# Editing a minibinder against a bacterial DNA-repair methyltransferase

Target, methylated-DNA--[protein]-cysteine S-methyltransferase from Betaproteobacteria: MAKHEKKYQARMSAPFAVLGIRTEEDWLTEIDYLPINTLLQKPDTPLAKEVCAQLRAYLLDPKFIFDLSLHISGTVHQRRVWQKIQEVPSGQTSSYAEIATVIHSAPRAVGRACGANKIPIIIPCHRIIAKDGGLGGFMNASEGNPLEIKRWLLKHESI

Starting design, an 88-residue minibinder: MGSFEGLDDAYDYLKKNFPKAAKEFKKEEILDFFFAMSRSQKKVLEKMMKSKDKKEQIKLLKKLLKSIPKSRKNARKFIKKLIKELEE

In silico complex, binder last:
Amino acid sequence: MAKHEKKYQARMSAPFAVLGIRTEEDWLTEIDYLPINTLLQKPDTPLAKEVCAQLRAYLLDPKFIFDLSLHISGTVHQRRVWQKIQEVPSGQTSSYAEIATVIHSAPRAVGRACGANKIPIIIPCHRIIAKDGGLGGFMNASEGNPLEIKRWLLKHESI
Amino acid sequence: MGSFEGLDDAYDYLKKNFPKAAKEFKKEEILDFFFAMSRSQKKVLEKMMKSKDKKEQIKLLKKLLKSIPKSRKNARKFIKKLIKELEE
């Protein structure tokens, strides 16, 4: 069985992780949270440089608005969820139930779509919380390092 | 925050106003093209959708086409078919 390793077009520092950036041709396709001590990798294409510049701009200013072309595999339902999530501005949150109502879905299905998001931060799934104010899941986890990253991003956005 | 830029609203507009192009592409392909657009590209498309002038619509679609890299052949093909349908 051949081993398939992820190839990043950049690995950039952030306060909570090293961000692994994957692009294919002219699209951003994935952002991975890598261990903080991961070796950095300078972007060597115009797209990877632009992605890094915008991520850095967001890290300096939580009100920065991303303007990037994305490609992410998903069902029609997942794409509807991700589109609605992108409408939640920095400094605000929405609930899984609120999103579900808008797209005629269910909160658990919205939660699963949030967990399937391959481009976090830019598709701001961290802004979706449980109706009771709890964080819910993040990156298919309800505890551990992914929830710490969610808390950091929310605090960065003054939430 | 009310907005008319929802994926379903954009698809419904394209299906109504560009039936030939919408017929040639699967619904999921059209939604993927829209989802993949940057914020700036979506604004150009939205302005095209609000326009009532065919010449302005063609100009905006050509601007959108120019902003899409040549490597995105299917997305470019879709935009070209929108232009062609306006030109008859």
């Amino acid at each position: 069985m051949a081993k398939h390793e992820k190839k990043y077009q950049a690995r950039m520092s952030a306060p909570f992780a090293v961000l692994g950036i994957r692009t294919e041709e002219d699209w951003l396709t994935e952002i991975d949270y890598l261990p903080i001590n991961t070796l950095l990798q300078k972007p060597d294409t115009p797209l990877a440089k632009e992605v890094c510049a915008q991520l850095r701009a967001y890290l300096l200013d939580p009100k920065f608005i991303f303007d990037l072309s994305l490609h992410i595999s998903g069902t029609v339902h997942q794409r509807r969820v991700w589109q609605k999530i992108q409408e939640v501005p920095s400094g605000q949150t929405s609930s899984y139930a609120e999103i579900a109502t808008v797209i005629h879905s269910a909160p658990r299905a919205v939660g699963r779509a949030c967990g399937a998001n391959k481009i976090p931060i830019i598709i701001p799934c961290h802004r979706i919380i449980a109706k009771d104010g709890g964080l819910g899941g993040f990156m298919n986890a309800s505890e551990g390092n992914p929830l710490e990253i969610k808390r950091w991003l929310l605090k960065h956005e003054s939430i | 925050m009310g907005s008319f830029e929802g994926l379903d609203d954009a698809y419904d507009y394209l299906k109504k106003n560009f039936p030939k192009a919408a017929k040639e592409f699967k619904k999921e392909e059209i939604l993927d093209f829209f989802f993949a657009m940057s914020r700036s590209q979506k604004k150009v498309l939205e302005k095209m959708m609000k326009s009532k002038d065919k010449k302005e619509q063609i100009k905006l679609l050509k601007k959108l086409l120019k902003s899409i890299p040549k490597s995105r052949k299917n997305a470019r093909k879709f935009i070209k078919k929108l232009i062609k349908e306006l030109e008859e």

The starting design covers a target helix bearing R79, R80 and W82, together with nearby loops. Binder D8 and D32 form salt bridges with the two arginines, while binder F35 packs against target I72, W82 and I123. Binder residues 36 to 41 run along target I65 to L70, and binder P69, S71 and R72 gather around target D26 and W27.

All structures and binding changes described here come from computation, and none is measured. Each trial edits the best design so far, called the parent. Residues belong to the binder unless assigned to the target.

## 1. Asparagines at positions 32 and 40

If we introduce D32->N/S40->N, the prediction is looser binding. In the parent, D32 packs against target R79 and forms a salt bridge with it, while S40 hydrogen-bonds to target D67 through both backbone and side chain. Asparagine removes the charge at 32 and lengthens the side chain at 40, and either change could disturb these pairings. The variant has no reliable bound structure, so its contacts are unknown. The starting design remains the parent.

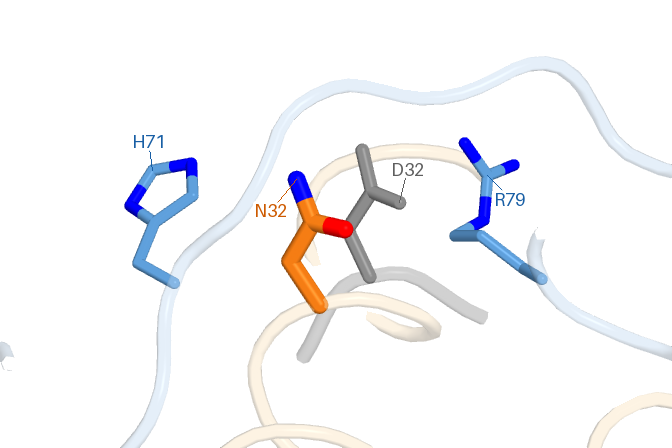
D32->N near target H71 and R79, with the old side chain in gray, the new one in orange and target residues in blue. These views use one predicted model apiece and draw its polar contacts as dashes; some don't hold up in repeat predictions, and the text doesn't count them.

## 2. Tyrosines at positions 32 and 40

Carrying D32->Y/S40->Y, the binder is predicted to be weaker than the parent. Its placement on the target is again uncertain, and the edits are dropped. Tyrosine can hydrogen-bond, but it cannot supply a negative partner for target R79, and it is far bulkier than the serine beside target D67. The two trials suggest that at least one of these positions needs its original charge or size.

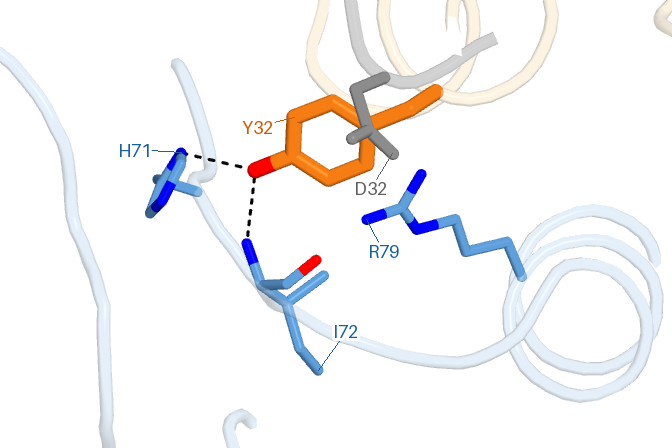
D32->Y with target H71, I72 and R79.

## 3. Positions 7 and 38

For L7->A/S38->D, the predicted outcome is a loss of affinity. L7 rests on target R79 and Q83, and S38 hydrogen-bonds to target D67 while packing against it and target L68. No dependable complex emerges for the variant. Aspartate at 38 would put one carboxylate beside another, making repulsion a plausible cause, although the alanine's effect cannot be separated. Neither edit is kept.

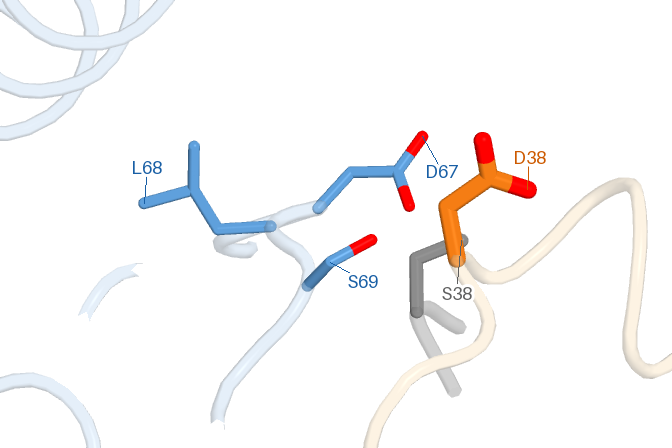
S38->D with target D67, L68 and S69.

## 4. Positions 7, 27, 28 and 39

Within the binder, L7->I/K27->Y/E28->K/R39->K decreases the predicted affinity. The variant cannot be placed with confidence and is set aside. Tyrosine removes the positive charge of K27 near target R80, but lysine adds one at 28, where glutamate grazes target R79. R39 packs on target I65 and bonds to target D67 through its backbone; lysine could retain that bond but might pack differently. Isoleucine also reshapes the side chain facing target R79 and Q83, so no single cause stands out.

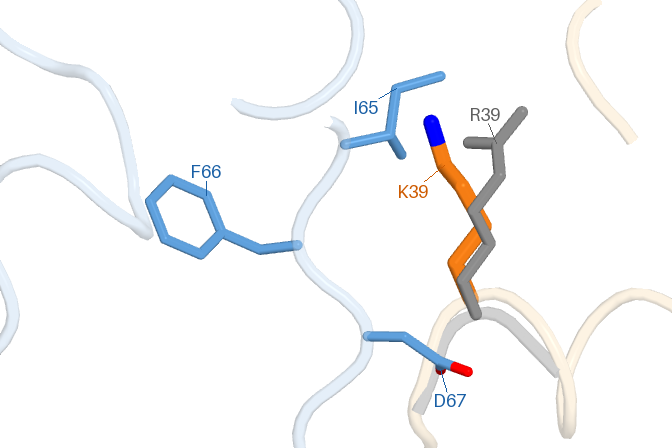
R39->K with target I65, F66 and D67.

## 5. Positions 7 and 69

Here is what L7->N/P69->S does in the prediction: it raises affinity by a large margin. P69 only packs against target D26. S69 retains that packing and adds hydrogen bonds to target E25 and, through its backbone, to target D26. Unlike proline, serine has both a hydroxyl and a backbone NH, which plausibly suits this acidic loop. N7 makes less contact than leucine, only brushing target Q83 and E87.

The interface also shifts: L31 moves from target V76 to R80, F35 gains packing on target Q86, and S71 loses its bond to target D26. The new bonds at 69 offer the clearest explanation, but neither edit is tested alone. Both are carried forward.

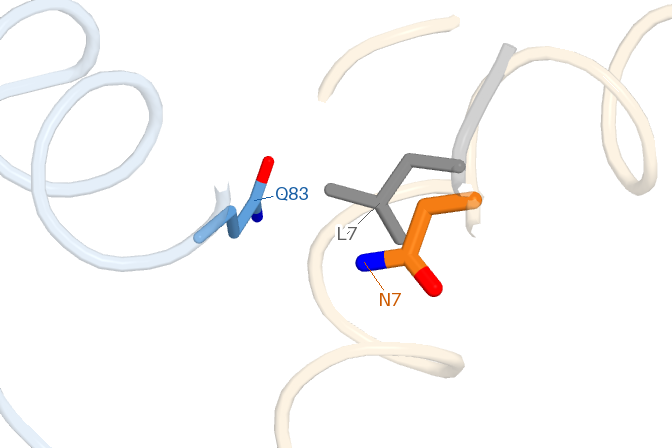
L7->N beside target Q83, with the two binders superposed.

## 6. Positions 35, 38, 67 and 71

Following F35->Y/S38->T/S67->D/S71->F, modelled binding is sharply reduced. No trustworthy arrangement is found, and the parent stands. F35 lies against target I72, W82, Q83, Q86 and I123, a partly hydrophobic patch that may not accommodate an added hydroxyl. Threonine could crowd the close fit of S38 against target D67 and L68. Aspartate at 67 brings negative charge near target D26, and phenylalanine cannot reproduce the side-chain hydrogen bonding available to S71, now paired with target E25. Any of these could contribute.

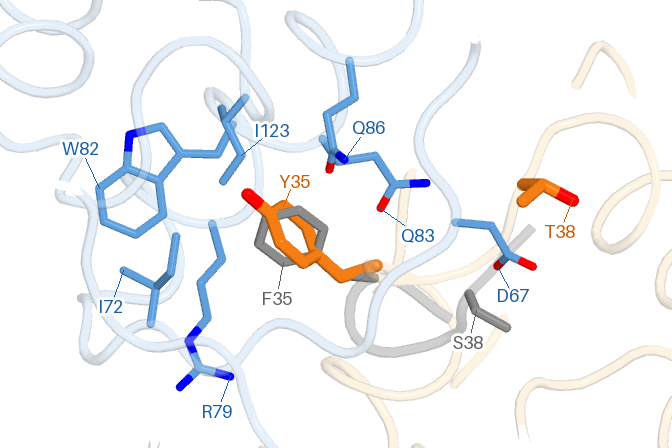
F35->Y and S38->T with target D67, I72, R79, W82, Q83, Q86 and I123.

## 7. Positions 40 and 72

If we introduce S40->Y/R72->I, much looser binding is expected. In the parent, R72 forms a salt bridge with target D26 and packs on target W27, using both its charge and its long side chain. Isoleucine is short and neutral, while tyrosine again replaces the small serine bonded to target D67. The variant's binding mode is unresolved, and both edits are discarded.

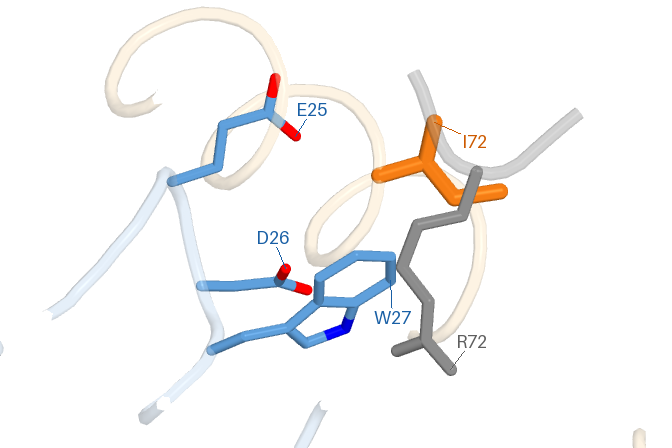
R72->I with target E25, D26 and W27, shown with the two binders superposed.

## 8. Positions 28, 37, 41 and 87

Carrying E28->D/M37->I/Q41->K/E87->K, the binder is predicted to be far stronger than the parent. E28 packs on target V76, whereas the shorter D28 forms a salt bridge with target R80. K41 preserves the glutamine's hydrogen bond to target S69 and adds a salt bridge with target D26. I37, like methionine, only skims target L68 and S69, and position 87 has no persistent contact before or after.

Elsewhere, backbone-mediated hydrogen bonds appear between S38 and target S69 and between R72 and target L70. Binder S69 gains packing on target W27, and F4 leaves target V102. Better charge pairing on both sides of the site is a reasonable inference, though the gain belongs to the set. All four edits enter the parent.

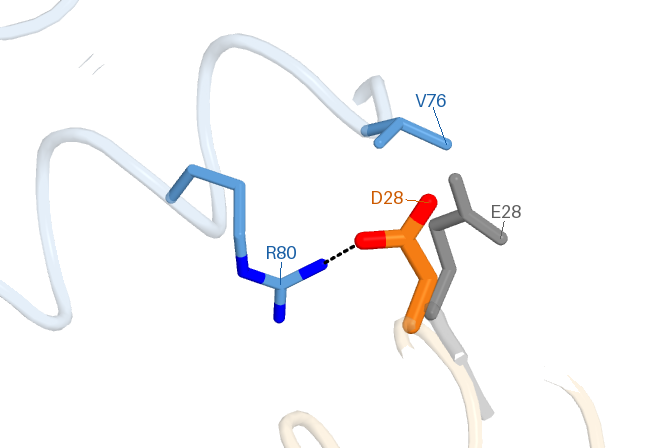
E28->D with target V76 and R80.

## 9. Positions 8, 35, 37 and 72

For D8->L/F35->L/I37->E/R72->V, the predicted outcome is a large loss of affinity. The variant yields no credible complex and is not retained. Neutral side chains cannot form the salt bridges from D8 to target K84 or from R72 to target D26. Leucine at 35 lacks the broad ring that lies against target W82 and its neighbors, and glutamate puts charge at the lightly contacting position 37. Their separate costs are unknown.

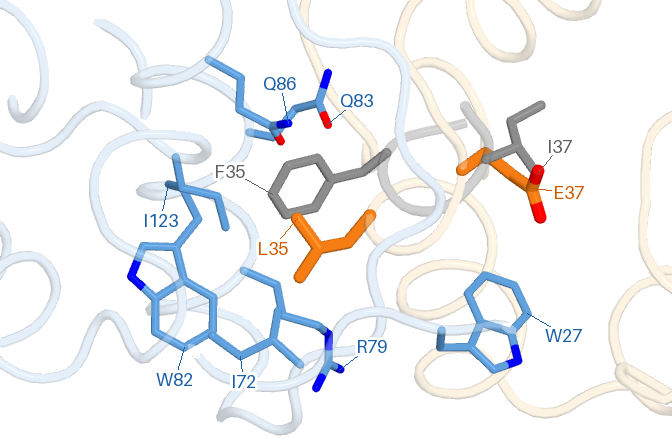
F35->L and I37->E with target W27, I72, R79, W82, Q83, Q86 and I123.

## 10. Positions 38 and 72

Within the binder, S38->W/R72->F greatly decreases the computed affinity. With no convincing bound structure, the parent is unchanged. Tryptophan is probably too large for the place where S38 bonds to target D67 and S69. Phenylalanine could in principle pack on target W27, but cannot replace the arginine's salt bridge with target D26. Three different hydrophobic replacements at 72 now accompany predicted losses, which is consistent with a need for charge, although each comes with other edits.

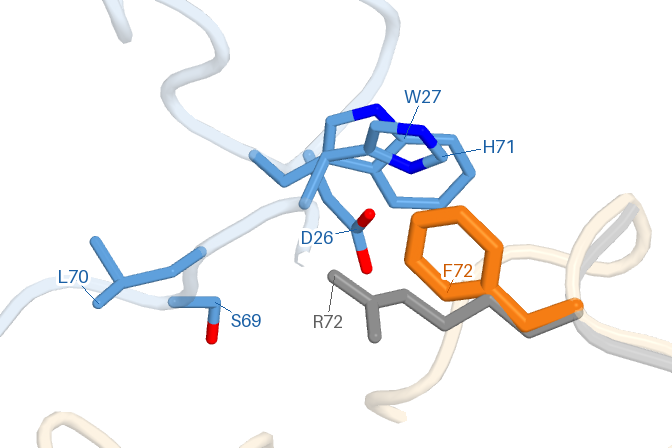
R72->F with target D26, W27, S69, L70 and H71, shown with the two binders superposed.

## 11. Positions 6 and 46

Here is what G6->S/E46->A is predicted to do: it raises affinity. G6 grazes target E87, and S6 makes only glancing contact with target K84 and E87. Neither residue at 46 touches the target consistently, and binder S69 loses its packing on target W27. The contacts do not explain the gain. Serine may restrain the loop and alanine may stabilize its helix, but these are conjectures. Both edits are kept.

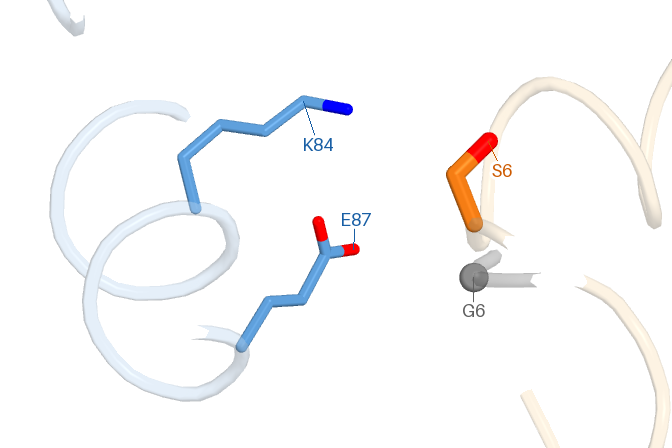
G6->S with target K84 and E87.

## 12. Positions 31 and 36

Following L31->Y/A36->S, predicted binding is reduced. L31 packs on target R80, whereas the larger Y31 only brushes target R80 and Q83. N7 also loses the packing it makes on target Q83 in this parent. S36 preserves the alanine's backbone-to-backbone hydrogen bond with target L70. Poorer fit along the target helix may account for the loss, though a cost from serine is possible. The edits are dropped.

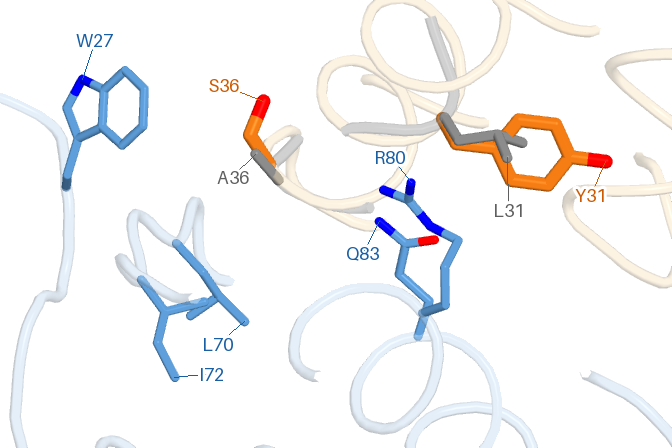
A36->S and L31->Y with target W27, L70, I72, R80 and Q83.

## 13. Positions 36 and 41

If we introduce A36->V/K41->R, the model gives much looser binding. V36 keeps the backbone bond to target L70. R41 keeps the hydrogen bond to target S69 and forms a salt bridge with target D26, which K41 no longer makes in the current parent. However, D32 loses a salt bridge with target R80. The local contacts do not explain so large a drop; a side chain larger than alanine at 36 may shift the neighboring helix. The parent is retained.

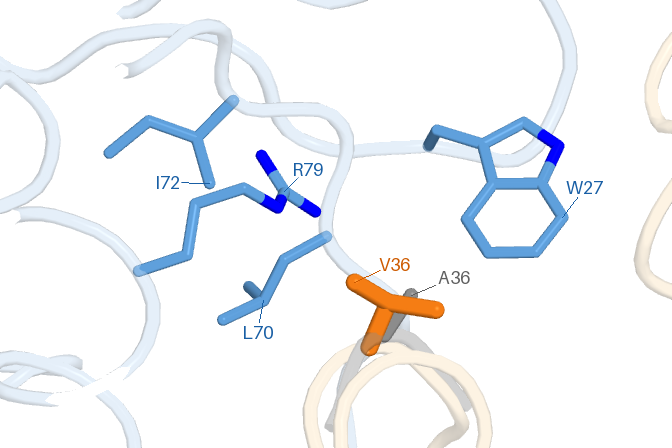
A36->V with target W27, L70, I72 and R79.

## 14. Positions 41 and 69

Carrying K41->Y/S69->V, the binder is expected to be weaker than the parent. Y41 loses the hydrogen bond to target S69 and scarcely reaches it. V69 packs on target D26, as the original proline does, but makes neither of the serine's hydrogen bonds to target E25 and D26. This supports the inference that these polar loops favor hydrogen bonding over packing alone. Neither edit is carried forward.

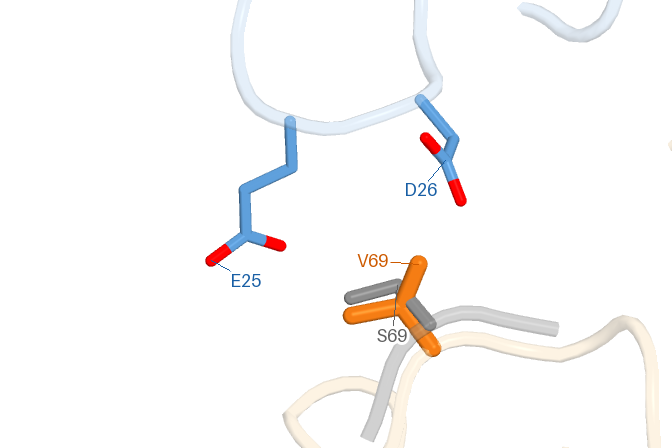
S69->V with target E25 and D26.

## 15. Positions 31 and 37

For L31->I/I37->A, the predicted outcome is a large loss of affinity. Like tyrosine, isoleucine at 31 exchanges packing on target R80 for faint contact with target R80 and Q83, suggesting that leucine's shape matters. A37 retains a light touch on target L68 but no longer reaches target S69. The salt bridge from D32 to target R80 and the backbone bond from S38 to target S69 also disappear. Both edited residues may therefore help position their neighbors, and the parent stands.

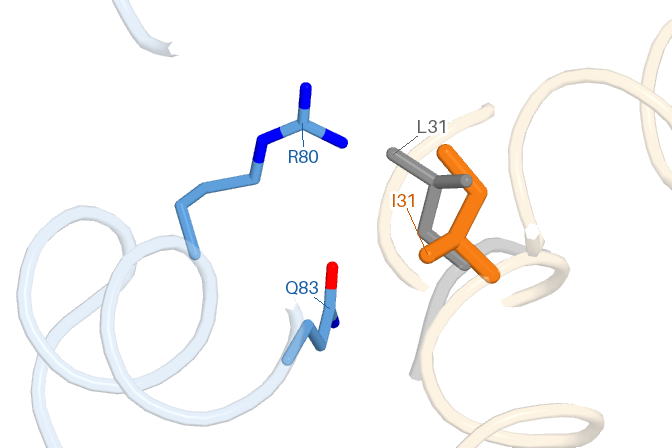
L31->I with target R80 and Q83.

## The best design and what the target favors

The best design comes from trial 11 and carries G6->S/L7->N/E28->D/M37->I/Q41->K/E46->A/P69->S/E87->K. It is predicted to bind far more strongly than the starting design, with a confidently modelled interface.

Final design: MGSFESNDDAYDYLKKNFPKAAKEFKKDEILDFFFAISRSKKKVLAKMMKSKDKKEQIKLLKKLLKSISKSRKNARKFIKKLIKELKE

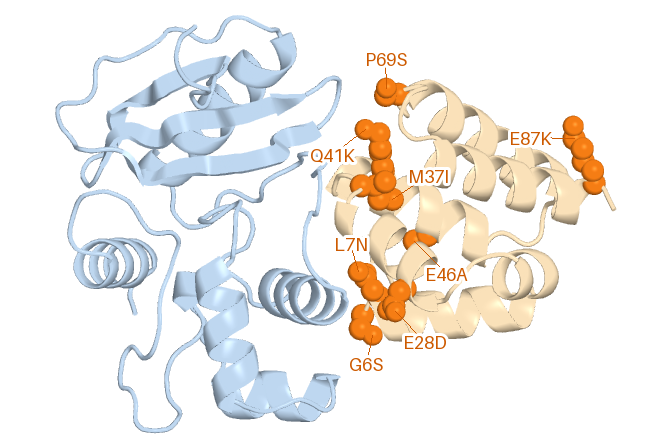
The final complex, with the target in pale blue, the binder in pale orange and side chains that differ from the start as orange spheres.

Because every trial combines edits, preferences at single positions remain inferences. Along the target helix, the predictions favor acidic partners for its basic residues: D8 for target K84, D28 for target R80, and D32 for target R79 and R80. Beside them, leucine at 31 packs on target R80, and phenylalanine at 35 covers the patch around target I72, W82 and I123.

Along target I65 to L70, the predictions favor small side chains that allow close backbone hydrogen bonding: alanine at 36 and serines at 38 and 40. R39 packs on target I65 and D67, and K41 bonds to target S69. Around target E25 to W27, they favor serine donors at 69 and 71 and arginine at 72, which combines a salt bridge with packing on the tryptophan.

The changes to avoid, on these predictions, are neutralizing D32 or R72, adding bulk at 36, 38 or 40, placing acids beside target D26 or D67, and exchanging hydrogen-bonding side chains for hydrophobic ones. Even conservative replacements of L31 and F35 appear only in designs predicted to bind less well.